# Antibody swaps against an alphaproteobacterial helix-turn-helix protein

The target is a helix-turn-helix protein from Alphaproteobacteria, a fold best known for binding DNA. The sequence used may be only one domain of it.

Target: MARAALGWSTADLAQRAEVGINTVNRFEAGQDARMSSVDKLKLVFRAAGVEFIDDARGEGVVKLRSDV

The binder is an antibody Fv, one heavy and one light variable domain.

Starting design: VH: QVQLVQSGAEVKKPGASVKVSCKASGYTFTDYFITWVRQAPGQGLEWMGWINPNDGITNYAQRLQGRVTMTTDTSTSTAYMELRSLRSDDTAVYYCARVLYDSRTNSIGIFDPWGQGTLVTVSS VL: DIQMTQSPSSLSASVGDRVTITCRASQSIYKDLNWYQQKPGKAPKLLISAASNLQSGVPSRFSGSGSGTDFTLTISSLQPDDFATYYCQQGFNLTPTFGQGTKLEIK

Folding the sequences together gives this model.
């Protein structure tokens, strides 16, 4: 789980991504979420150096780099 | 060294549009967001938005939503900011900056380096 | 939006003085607070990231502290080169915001 690798609670991720906590819960459960909310979550993770693997073999998380 | 070089100063009339460019060098362009920040004469810094060059996803300041478009051209490592329906209070220096993160704190939104700035003057 | 309130808006101080600039966030931003220095006619320059992480090439007289909502930038012994405007900026969420700035004048 990407947020766990960053040490973020569900509430932390929700605040950082500017989405509701229920949206984070739905996203992590693989349930329906609005694309605008998914985009925000992806923006936050990508900004933190996390890349989502979204190919035919499955979904995953890769933490890419440290900038500072 | 990492460098952001912006296009030159512009003078516009109210109602026109402006598009400022920001050419990046010295790093892998698609690895980092580009953010835009403006500063009206004698005023503070105002964040405008940012863009992920890898997929084109953006987030804009709510005050500018509907008037601003941020894009990138990865083949030239260049970011663009377009502001439409210009008003006199859009007169400002416009900066681009690269967005870093700190893996020790997992924080985002660290701006380094900044471009040299582009003065946009909007006058009748 | 997370409001960032800097204090003071301006100050004058003498070379050698200890200067403290404060920044308050309207909600907890953990340590996700950056400090920038801007000299007239120049782009801002990152001084400190993540509340206390001094950037390479920045003199050791600069330091930052704080977490949560209250943050400080300190210049331990003011030098003529430190005349500038200083900004705090939260990098906590998708909508970064800046403090209004603190103009430091050297007597």
């Amino acid at each position: 789980m990407a947020r766990a690798a960053l040490g973020w609670s569900t509430a932390d991720l929700a605040q950082r991504a500017e989405v509701g906590i229920n949206t984070v819960n739905r996203f992590e459960a693989g349930q329906d979420a609005r694309m605008s909310s998914v985009d925000k979550l992806k923006l936050v993770f990508r900004a933190a150096g996390v890349e989502f693997i979204d190919d035919a073999r499955g979904e995953g998380v890769v933490k890419l780099r440290s900038d500072v | 060294q990492v460098q952001l070089v912006q296009s030159g100063a512009e003078v516009k009339k109210p109602g026109a549009s402006v598009k400022v460019s920001c050419k990046a060098s010295g790093y892998t362009f698609t690895d980092y967001f580009i953010t835009w920040v403006r500063q009206a004469p004698g005023q503070g810094l105002e964040w405008m938005g940012w863009i992920n060059p890898n997929d084109g996803i953006t987030n804009y300041a709510q005050r500018l939503q509907g008037r601003v478009t941020m894009t990138t051209d990865t083949s030239t490592s260049t970011a663009y900011m377009e502001l439409r329906s210009l008003r006199s209070d859009d007169t400002a220096v416009y900066y681009c900056a690269r967005v870093l993160y700190d893996s020790r704190t997992n924080s985002i939104g660290i701006f380094d380096p900044w471009g040299q700035g582009t003065l946009v003057t909007v006058s009748s | 939006d997370i409001q960032m309130t800097q204090s003071p808006s301006s100050l004058s101080a003498s070379v050698g003085d200890r200067v403290t600039i404060t920044c308050r966030a309207s909600q907890s931003i953990y340590k996700d607070l950056n400090w920038y220095q801007q000299k007239p006619g120049k782009a801002p320059k990152l001084l400190i990231s993540a509340a206390s992480n001094l950037q390479s090439g920045v003199p050791s007289r600069f330091s930052g502290s704080g977490s949560g909502t209250d943050f400080t930038l300190t210049i331990s012994s003011l030098q003529p080169d430190d005349f500038a405007t200083y900004y705090c900026q939260q990098g906590f969420n998708l909508t970064p915001t800046f403090g209004q700035g603190t103009k430091l004048e050297i007597k």

Residues are numbered sequentially along each chain, not by an antibody scheme. The starting design had no settled position on the target: the modelled complex was too uncertain to say which residues touched. All structures and binding effects here are computed estimates, and only experiments could confirm them.

Each round tried one or two swaps on the working design, meaning the best predicted binder so far.

## Round 1: light N53P and light L94R

Light N53P, in CDR-L2, and light L94R, in CDR-L3, together reduced predicted binding, so the starting design remained the working design. Neither the old nor the new residues had a trustworthy placement on the target. The contacts therefore can't explain the drop, or say which swap mattered more.

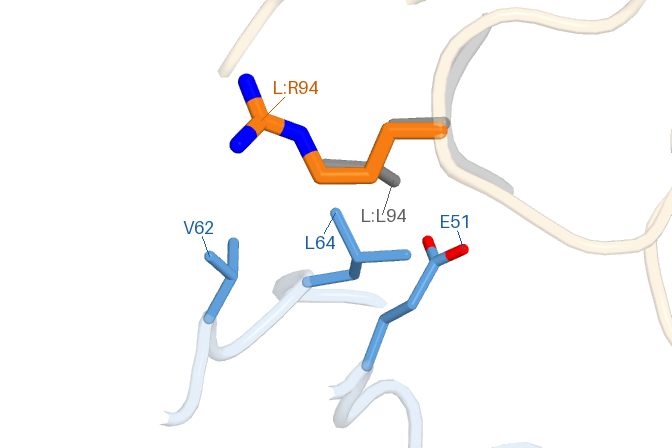
Close-up of light L94R, with the old binder laid onto the new pose: old side chain gray, new one orange, and target residues Glu51, Val62 and Leu64 blue. Only one of the repeated predictions is pictured each time, with dashes for its possible hydrogen bonds; the discussion ignores those that don't recur across predictions.

## Round 2: heavy D31N and heavy Y101F

With heavy D31N in CDR-H1 and heavy Y101F in CDR-H3, predicted binding improved, and both swaps were carried forward. A usable pose now appeared. Heavy Phe101 lay against the target's Ala47, Ala48, Gly49, Leu64, Arg65 and Ser66, and its backbone hydrogen-bonded to Ser66. Heavy Asn31 made only light contact with the target's Arg46 and Leu64. Phe lacks Tyr's hydroxyl, which may suit this largely nonpolar surface, but the two swaps weren't separated and there was no earlier pose to compare.

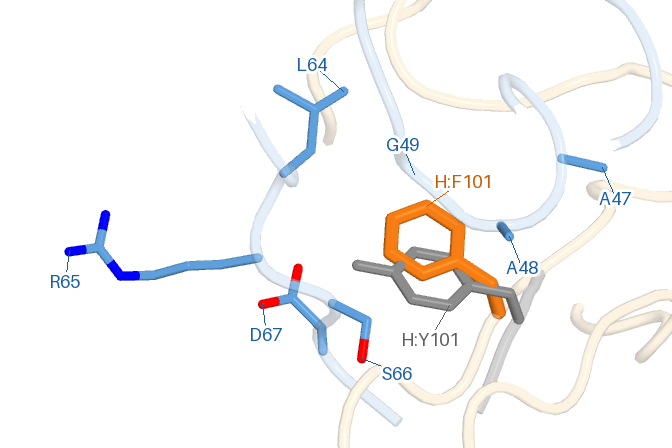
Close-up of heavy Y101F with target residues Ala47, Ala48, Gly49, Leu64, Arg65, Ser66 and Asp67.

## Round 3: heavy F33L

Heavy F33L, a single swap in CDR-H1, was predicted to be beneficial and joined the working design. Phe33 had touched Leu43, Arg46 and Ala47 on a target helix; Leu33 kept Leu43 and Ala47. Around it, heavy Asn31 gained contact with Leu64, heavy Asn52 with Arg46 and heavy Ile57 with Lys42, while light Tyr30 lost its contact with Asp12. The smaller nonpolar side chain may have let its neighbors sit closer, though the contacts only suggest this.

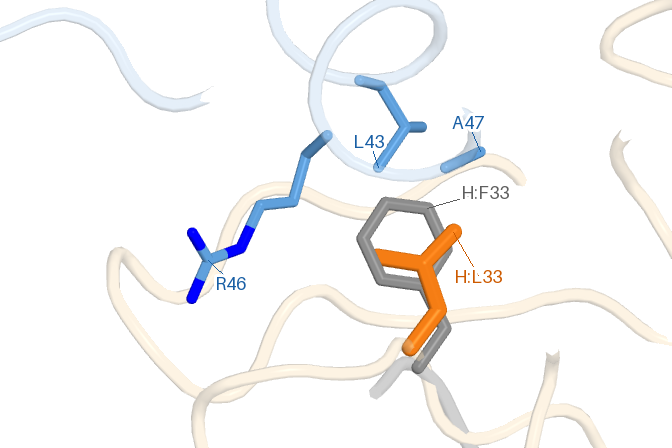
Close-up of heavy F33L with target residues Leu43, Arg46 and Ala47.

## Round 4: heavy S103A and heavy N106L

Heavy S103A and heavy N106L, both in CDR-H3, made a poorer predicted binder, and the working design stood. Asn106 had touched the target's Leu6, with side-chain hydrogen bonds to Leu6's backbone and to Lys63. Leu106 kept only the contact with Leu6. Position 103 merely traded a light touch on Lys63 for one on Arg65. Losing Asn106's polar bonds is a likely contributor, since Leu's side chain can't form them, but the pair was tested together.

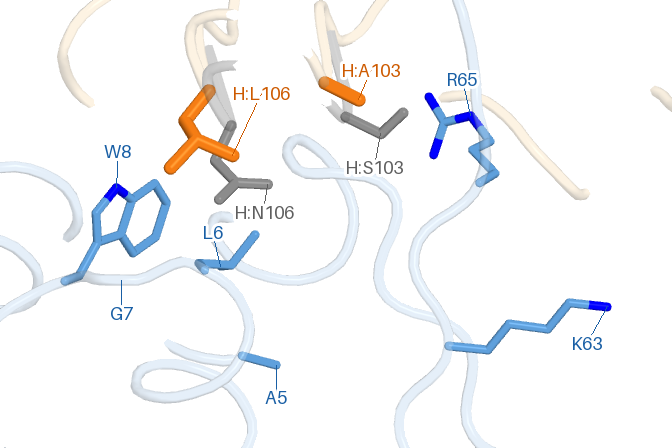
Close-up of heavy N106L and heavy S103A with target residues Ala5, Leu6, Gly7, Trp8, Lys63 and Arg65.

## Round 5: light L94K

Light L94K, alone in CDR-L3, made predicted binding far weaker and was not kept. Leu94 had nestled among the target's Ala17, Glu18, Lys40, Leu43 and Val44, with backbone hydrogen bonds to Arg16 and Glu18. With Lys there, no reliable pose remained. A plausible reason is that a positive charge fits poorly beside nonpolar residues, with Lys40 and Arg16 also close by.

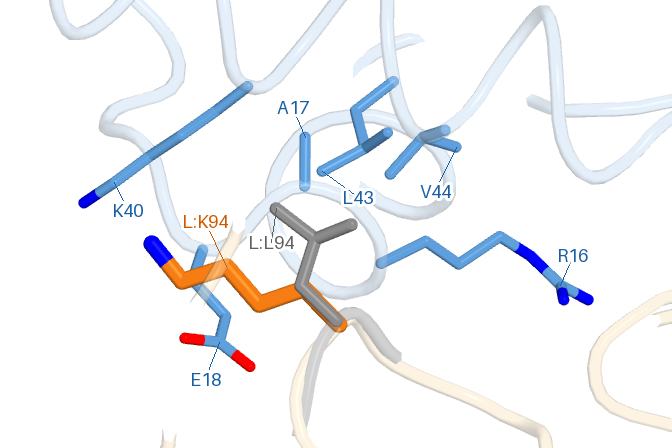
Close-up of light L94K, with the variant laid onto the earlier design's pose, and target residues Arg16, Ala17, Glu18, Lys40, Leu43 and Val44.

## Round 6: light F92Q and light L94F

Light F92Q and light L94F, two more CDR-L3 swaps, were strongly deleterious by prediction, leaving the working design unchanged. Phe92 had rested on the target's Gln15 and Arg16, while Leu94 held the pocket described in round 5. Neither replacement had a dependable placement. Gln gives up Phe's aromatic surface and Phe is bulkier than Leu, so either change could have hurt; this round can't divide the blame.

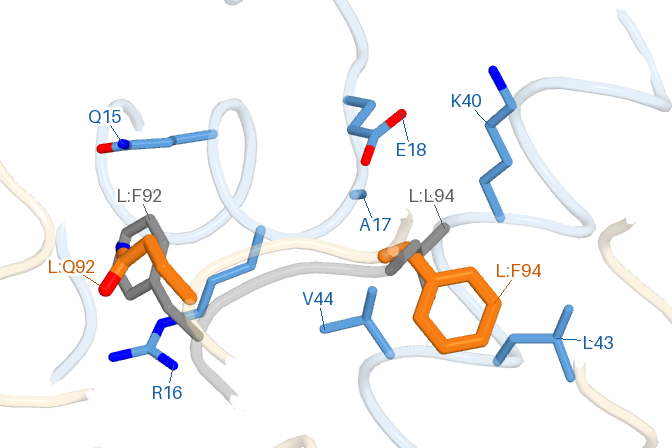
Close-up of light L94F and light F92Q with target residues Gln15, Arg16, Ala17, Glu18, Lys40, Leu43 and Val44.

## Round 7: heavy N31M and light Y30V

Heavy N31M in CDR-H1 and light Y30V in CDR-L1 left predicted binding about the same, and neither was carried forward. Heavy Met31 kept Leu64 and added the target's Asp67. Light Val30 lost Tyr30's hydrogen bond to Asp12 and only grazed Arg16. Heavy Ser103 also gained hydrogen bonds with Ser66, while heavy Phe101 lost contact with Arg65. Gains and losses may simply have balanced.

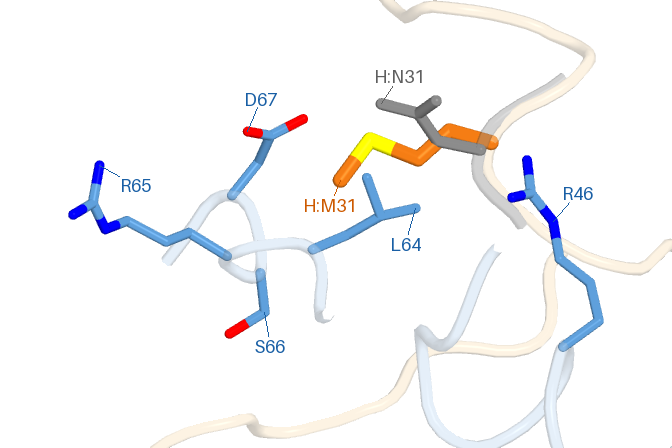
Close-up of heavy N31M with target residues Arg46, Leu64, Arg65, Ser66 and Asp67.

## Round 8: heavy F101L and heavy S103L

Heavy F101L and heavy S103L, both in CDR-H3, gave a far poorer predicted binder, so the working design kept Phe101 and Ser103. Of Phe101's broad contact, from Ala47 to Ser66, Leu101 retained only Ala48. Leu103 just brushed Ser66. New contacts from heavy Trp50 to Leu43 and heavy Asn52 to Arg46 did not make up for this. Leu's smaller, non-aromatic side chain probably covers too little here, although S103L was not tested apart.

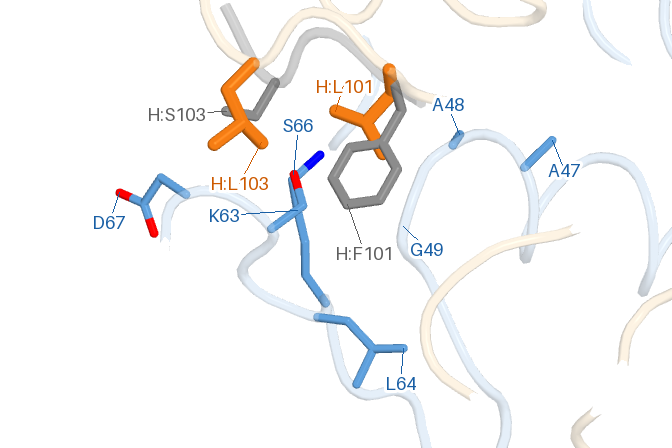
Close-up of heavy F101L and heavy S103L with target residues Ala47, Ala48, Gly49, Lys63, Leu64, Ser66 and Asp67.

## Round 9: heavy N31M and heavy I57E

Heavy N31M returned, now with heavy I57E in CDR-H2, and predicted binding was reduced; neither swap was kept. Met31 still touched Leu64. Ile57 had lain against the target's Asp39, Lys42 and Leu43, but Glu57 kept only Asp39, a residue of the same charge. That repulsion probably contributed, and N31M's neutral showing in round 7 also points toward position 57, without proving it.

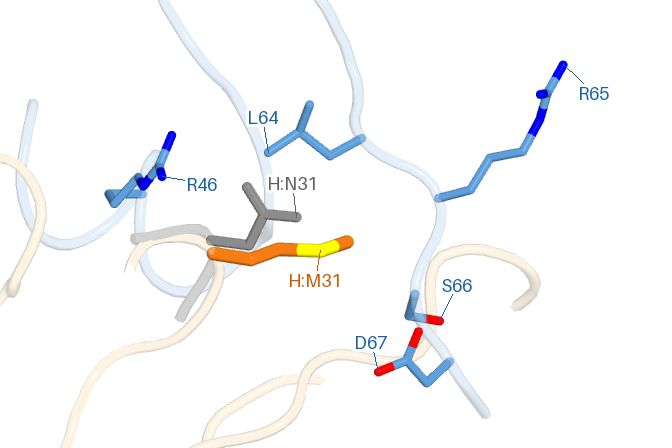
Close-up of heavy N31M with target residues Arg46, Leu64, Arg65, Ser66 and Asp67.

## Round 10: heavy N31F and light L94F

Heavy N31F combined with light L94F was predicted to be highly deleterious, and the working design held. Both old contacts, heavy Asn31 with Leu64 and light Leu94 with its pocket, vanished along with any confident placement. Phe's extra bulk at light 94 may be the problem, as this was its second large drop, but it had a partner swap both times.

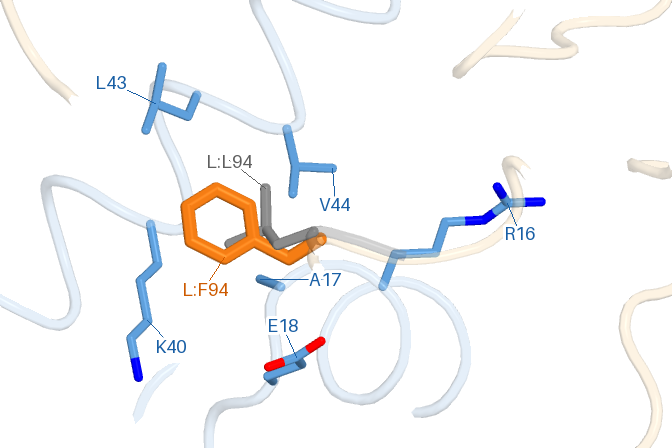
Close-up of light L94F with target residues Arg16, Ala17, Glu18, Lys40, Leu43 and Val44.

## Round 11: heavy W50R and heavy I57R

Heavy W50R and heavy I57R, both in CDR-H2, weakened predicted binding and were dropped. Arg57 kept all three of Ile57's contacts and added a salt bridge with the target's Asp39, but it also sat near the like-charged Lys42. Arg50 lost Trp50's light touch on Leu43. The repulsion from Lys42 may have offset the salt bridge; the contacts don't settle which swap cost more.

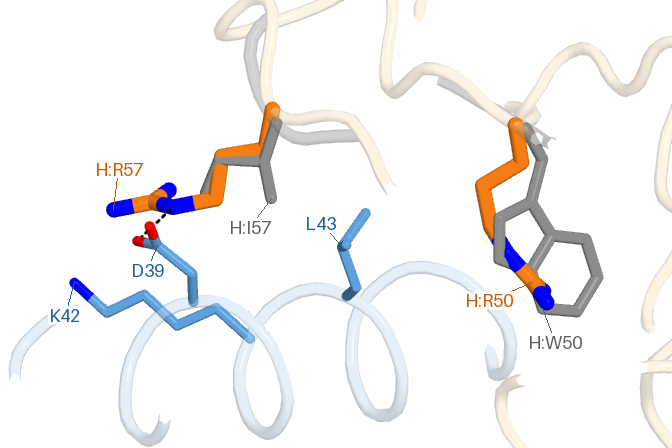
Close-up of heavy I57R and heavy W50R with target residues Asp39, Lys42 and Leu43.

## Round 12: heavy N31R and heavy L33R

Heavy N31R and heavy L33R, both in CDR-H1, made predicted binding much weaker, so neither entered the working design. Arg31 did find partners, a salt bridge with the target's Asp67 and a hydrogen bond to Arg65's backbone. Arg33, however, lost Leu43 and kept only Ala47, and nearby heavy-chain contacts with Arg46 disappeared. A charged side chain on that nonpolar patch is a likely cause, though the pair was not split.

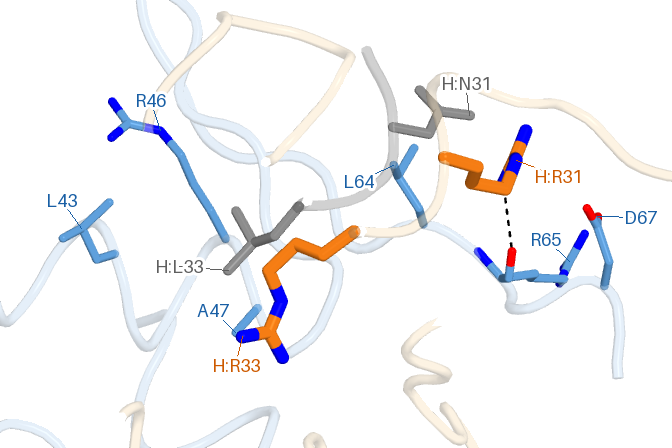
Close-up of heavy N31R and heavy L33R with target residues Leu43, Arg46, Ala47, Leu64, Arg65 and Asp67.

## Round 13: heavy N52D and heavy N54K

Heavy N52D and heavy N54K, a CDR-H2 pair, produced a better predicted binder, and both became part of the working design. Asp52 kept Asn52's contact with the target's Arg46 and added a salt bridge to it. Lys54 turned a light touch on Arg46 and Glu51 into fuller contact, with a salt bridge to Glu51. Matching opposite charges probably helped, but the two contributions can't be separated.

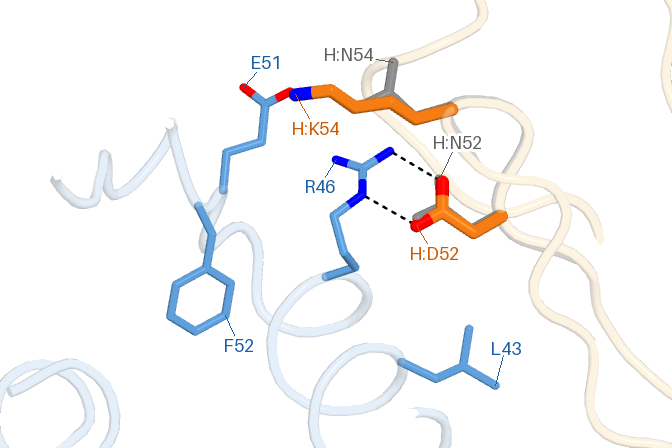
Close-up of heavy N54K and heavy N52D with target residues Leu43, Arg46, Glu51 and Phe52.

## Round 14: heavy D52W and heavy N59M

Heavy D52W and heavy N59M, again in CDR-H2, were deleterious by prediction, and Asp52 and Asn59 stayed. Trp52 still touched Arg46 but had no charge to pair with it. Met59 added only a faint touch on the target's Glu18, while heavy Lys54 lost Arg46 and heavy Ile57 lost Lys42. The missing salt bridge is a reasonable explanation, with N59M's share unknown.

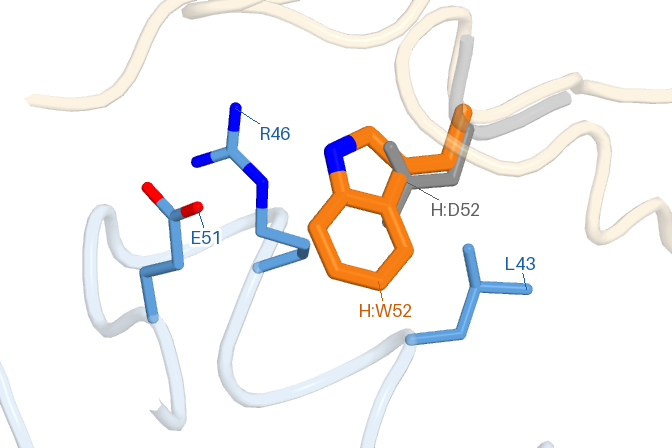
Close-up of heavy D52W with target residues Leu43, Arg46 and Glu51.

## Round 15: heavy R98D and heavy D102G

Heavy R98D and heavy D102G, both in CDR-H3, sharply reduced predicted binding, and the working design was retained. Arg98 had formed a salt bridge with the target's Asp67; Asp98 had no lasting contact. Gly102 gained a backbone hydrogen bond to Lys63, but heavy Ser103 lost its own. Reversing the charge opposite Asp67 probably did much of the harm, though D102G came with it.

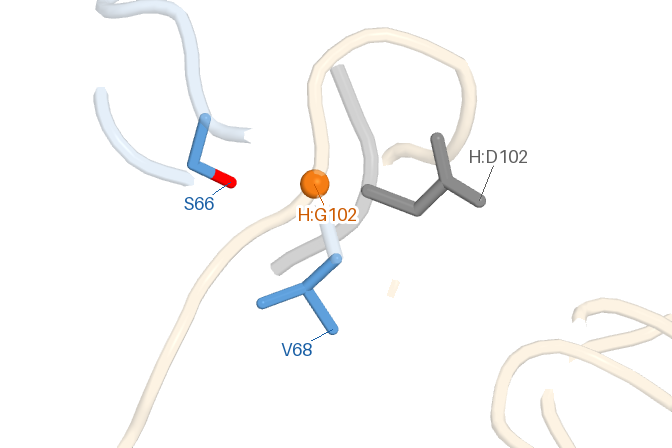
Close-up of heavy D102G with target residues Ser66 and Val68.

## Round 16: light Y30R and light D32R

Light Y30R and light D32R, both in CDR-L1, made a far poorer predicted binder and were left out. Arg30 replaced Tyr30's hydrogen bond to the target's Asp12 with a salt bridge, but also lay near Arg16. Asp32 had paired with Arg16; Arg32 faced it with the same charge. Two positive side chains near Arg16 likely repelled it, and light Phe92 lost its backbone hydrogen bond there.

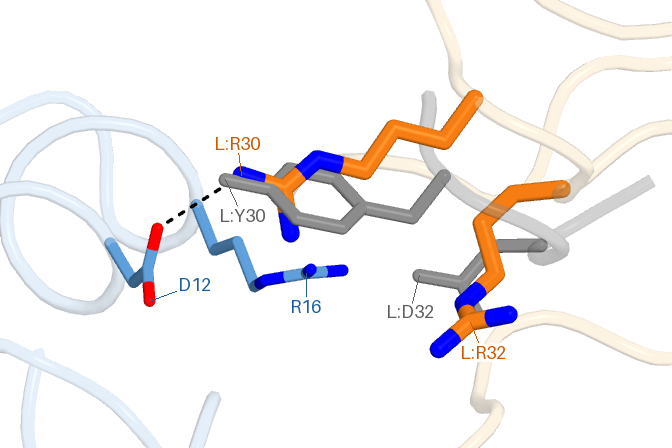
Close-up of light Y30R and light D32R with target residues Asp12 and Arg16.

## Round 17: heavy R104N and heavy I108T

Heavy R104N and heavy I108T, in CDR-H3, were predicted to be neutral, so the working design stayed as it was. Position 104 had no steady target contact before or after. Ile108 had touched Ala47 and Ala48; Thr108 kept Ala48 and made a side-chain hydrogen bond to Ala47's backbone. That new bond may have compensated for the lost nonpolar contact.

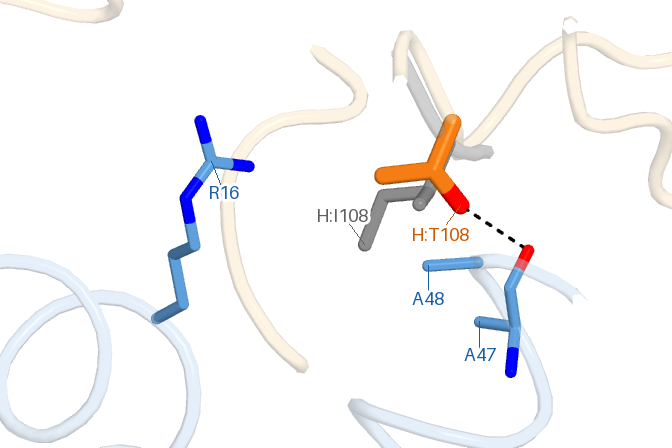
Close-up of heavy I108T with target residues Arg16, Ala47 and Ala48.

## The overall best

The best predicted binder was the design from round 13, carrying heavy D31N, F33L, N52D, N54K and Y101F. Its predicted binding was far stronger than the start's, with moderate confidence in the modelled interface.

Final design: VH: QVQLVQSGAEVKKPGASVKVSCKASGYTFTNYLITWVRQAPGQGLEWMGWIDPKDGITNYAQRLQGRVTMTTDTSTSTAYMELRSLRSDDTAVYYCARVLFDSRTNSIGIFDPWGQGTLVTVSS VL: DIQMTQSPSSLSASVGDRVTITCRASQSIYKDLNWYQQKPGKAPKLLISAASNLQSGVPSRFSGSGSGTDFTLTISSLQPDDFATYYCQQGFNLTPTFGQGTKLEIK

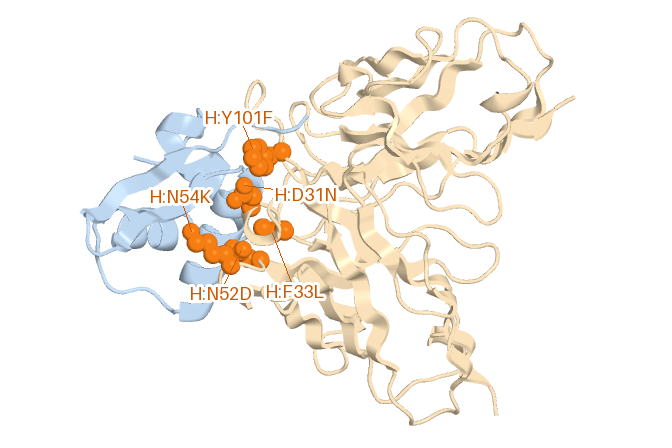
The whole final complex, with the target pale blue, the binder pale orange, and the side chains that differ from the start shown as orange spheres.

## What this target wants from a binder

The predictions favor a nonpolar center with matched charges around it. Heavy Phe101 covers Ala47, Ala48 and Leu64, and heavy Leu33 sits on Leu43 and Ala47. At 33, Leu beat Phe in a direct test, while Arg fared badly alongside another swap. Light Leu94 fills the pocket by Ala17, Leu43 and Val44: Lys alone was very costly there, and Phe failed in two pairs. Light Phe92, on Gln15 and Arg16, also looks worth keeping, though its one replacement was paired.

Around that center, the predictions favor negative charge facing Arg16 and Arg46 (light Asp32, heavy Asp52) and positive charge facing Glu51 and Asp67 (heavy Lys54, heavy Arg98). Heavy Asn106 suits its place by bonding to Leu6's backbone and Lys63. Heavy Ile57 lies between Asp39 and Lys42, where both Glu and Arg appeared in weaker pairs, so an uncharged residue seems safer.

Some positions look more tolerant. Heavy 31 accepted Met in a neutral pair, and heavy 104 and 108 changed together without a predicted cost. The main things to avoid are charge in the nonpolar center, like charges face to face, and the loss of broad aromatic contact at heavy 101. Where swaps were tested only in pairs, these remain leads rather than settled rules.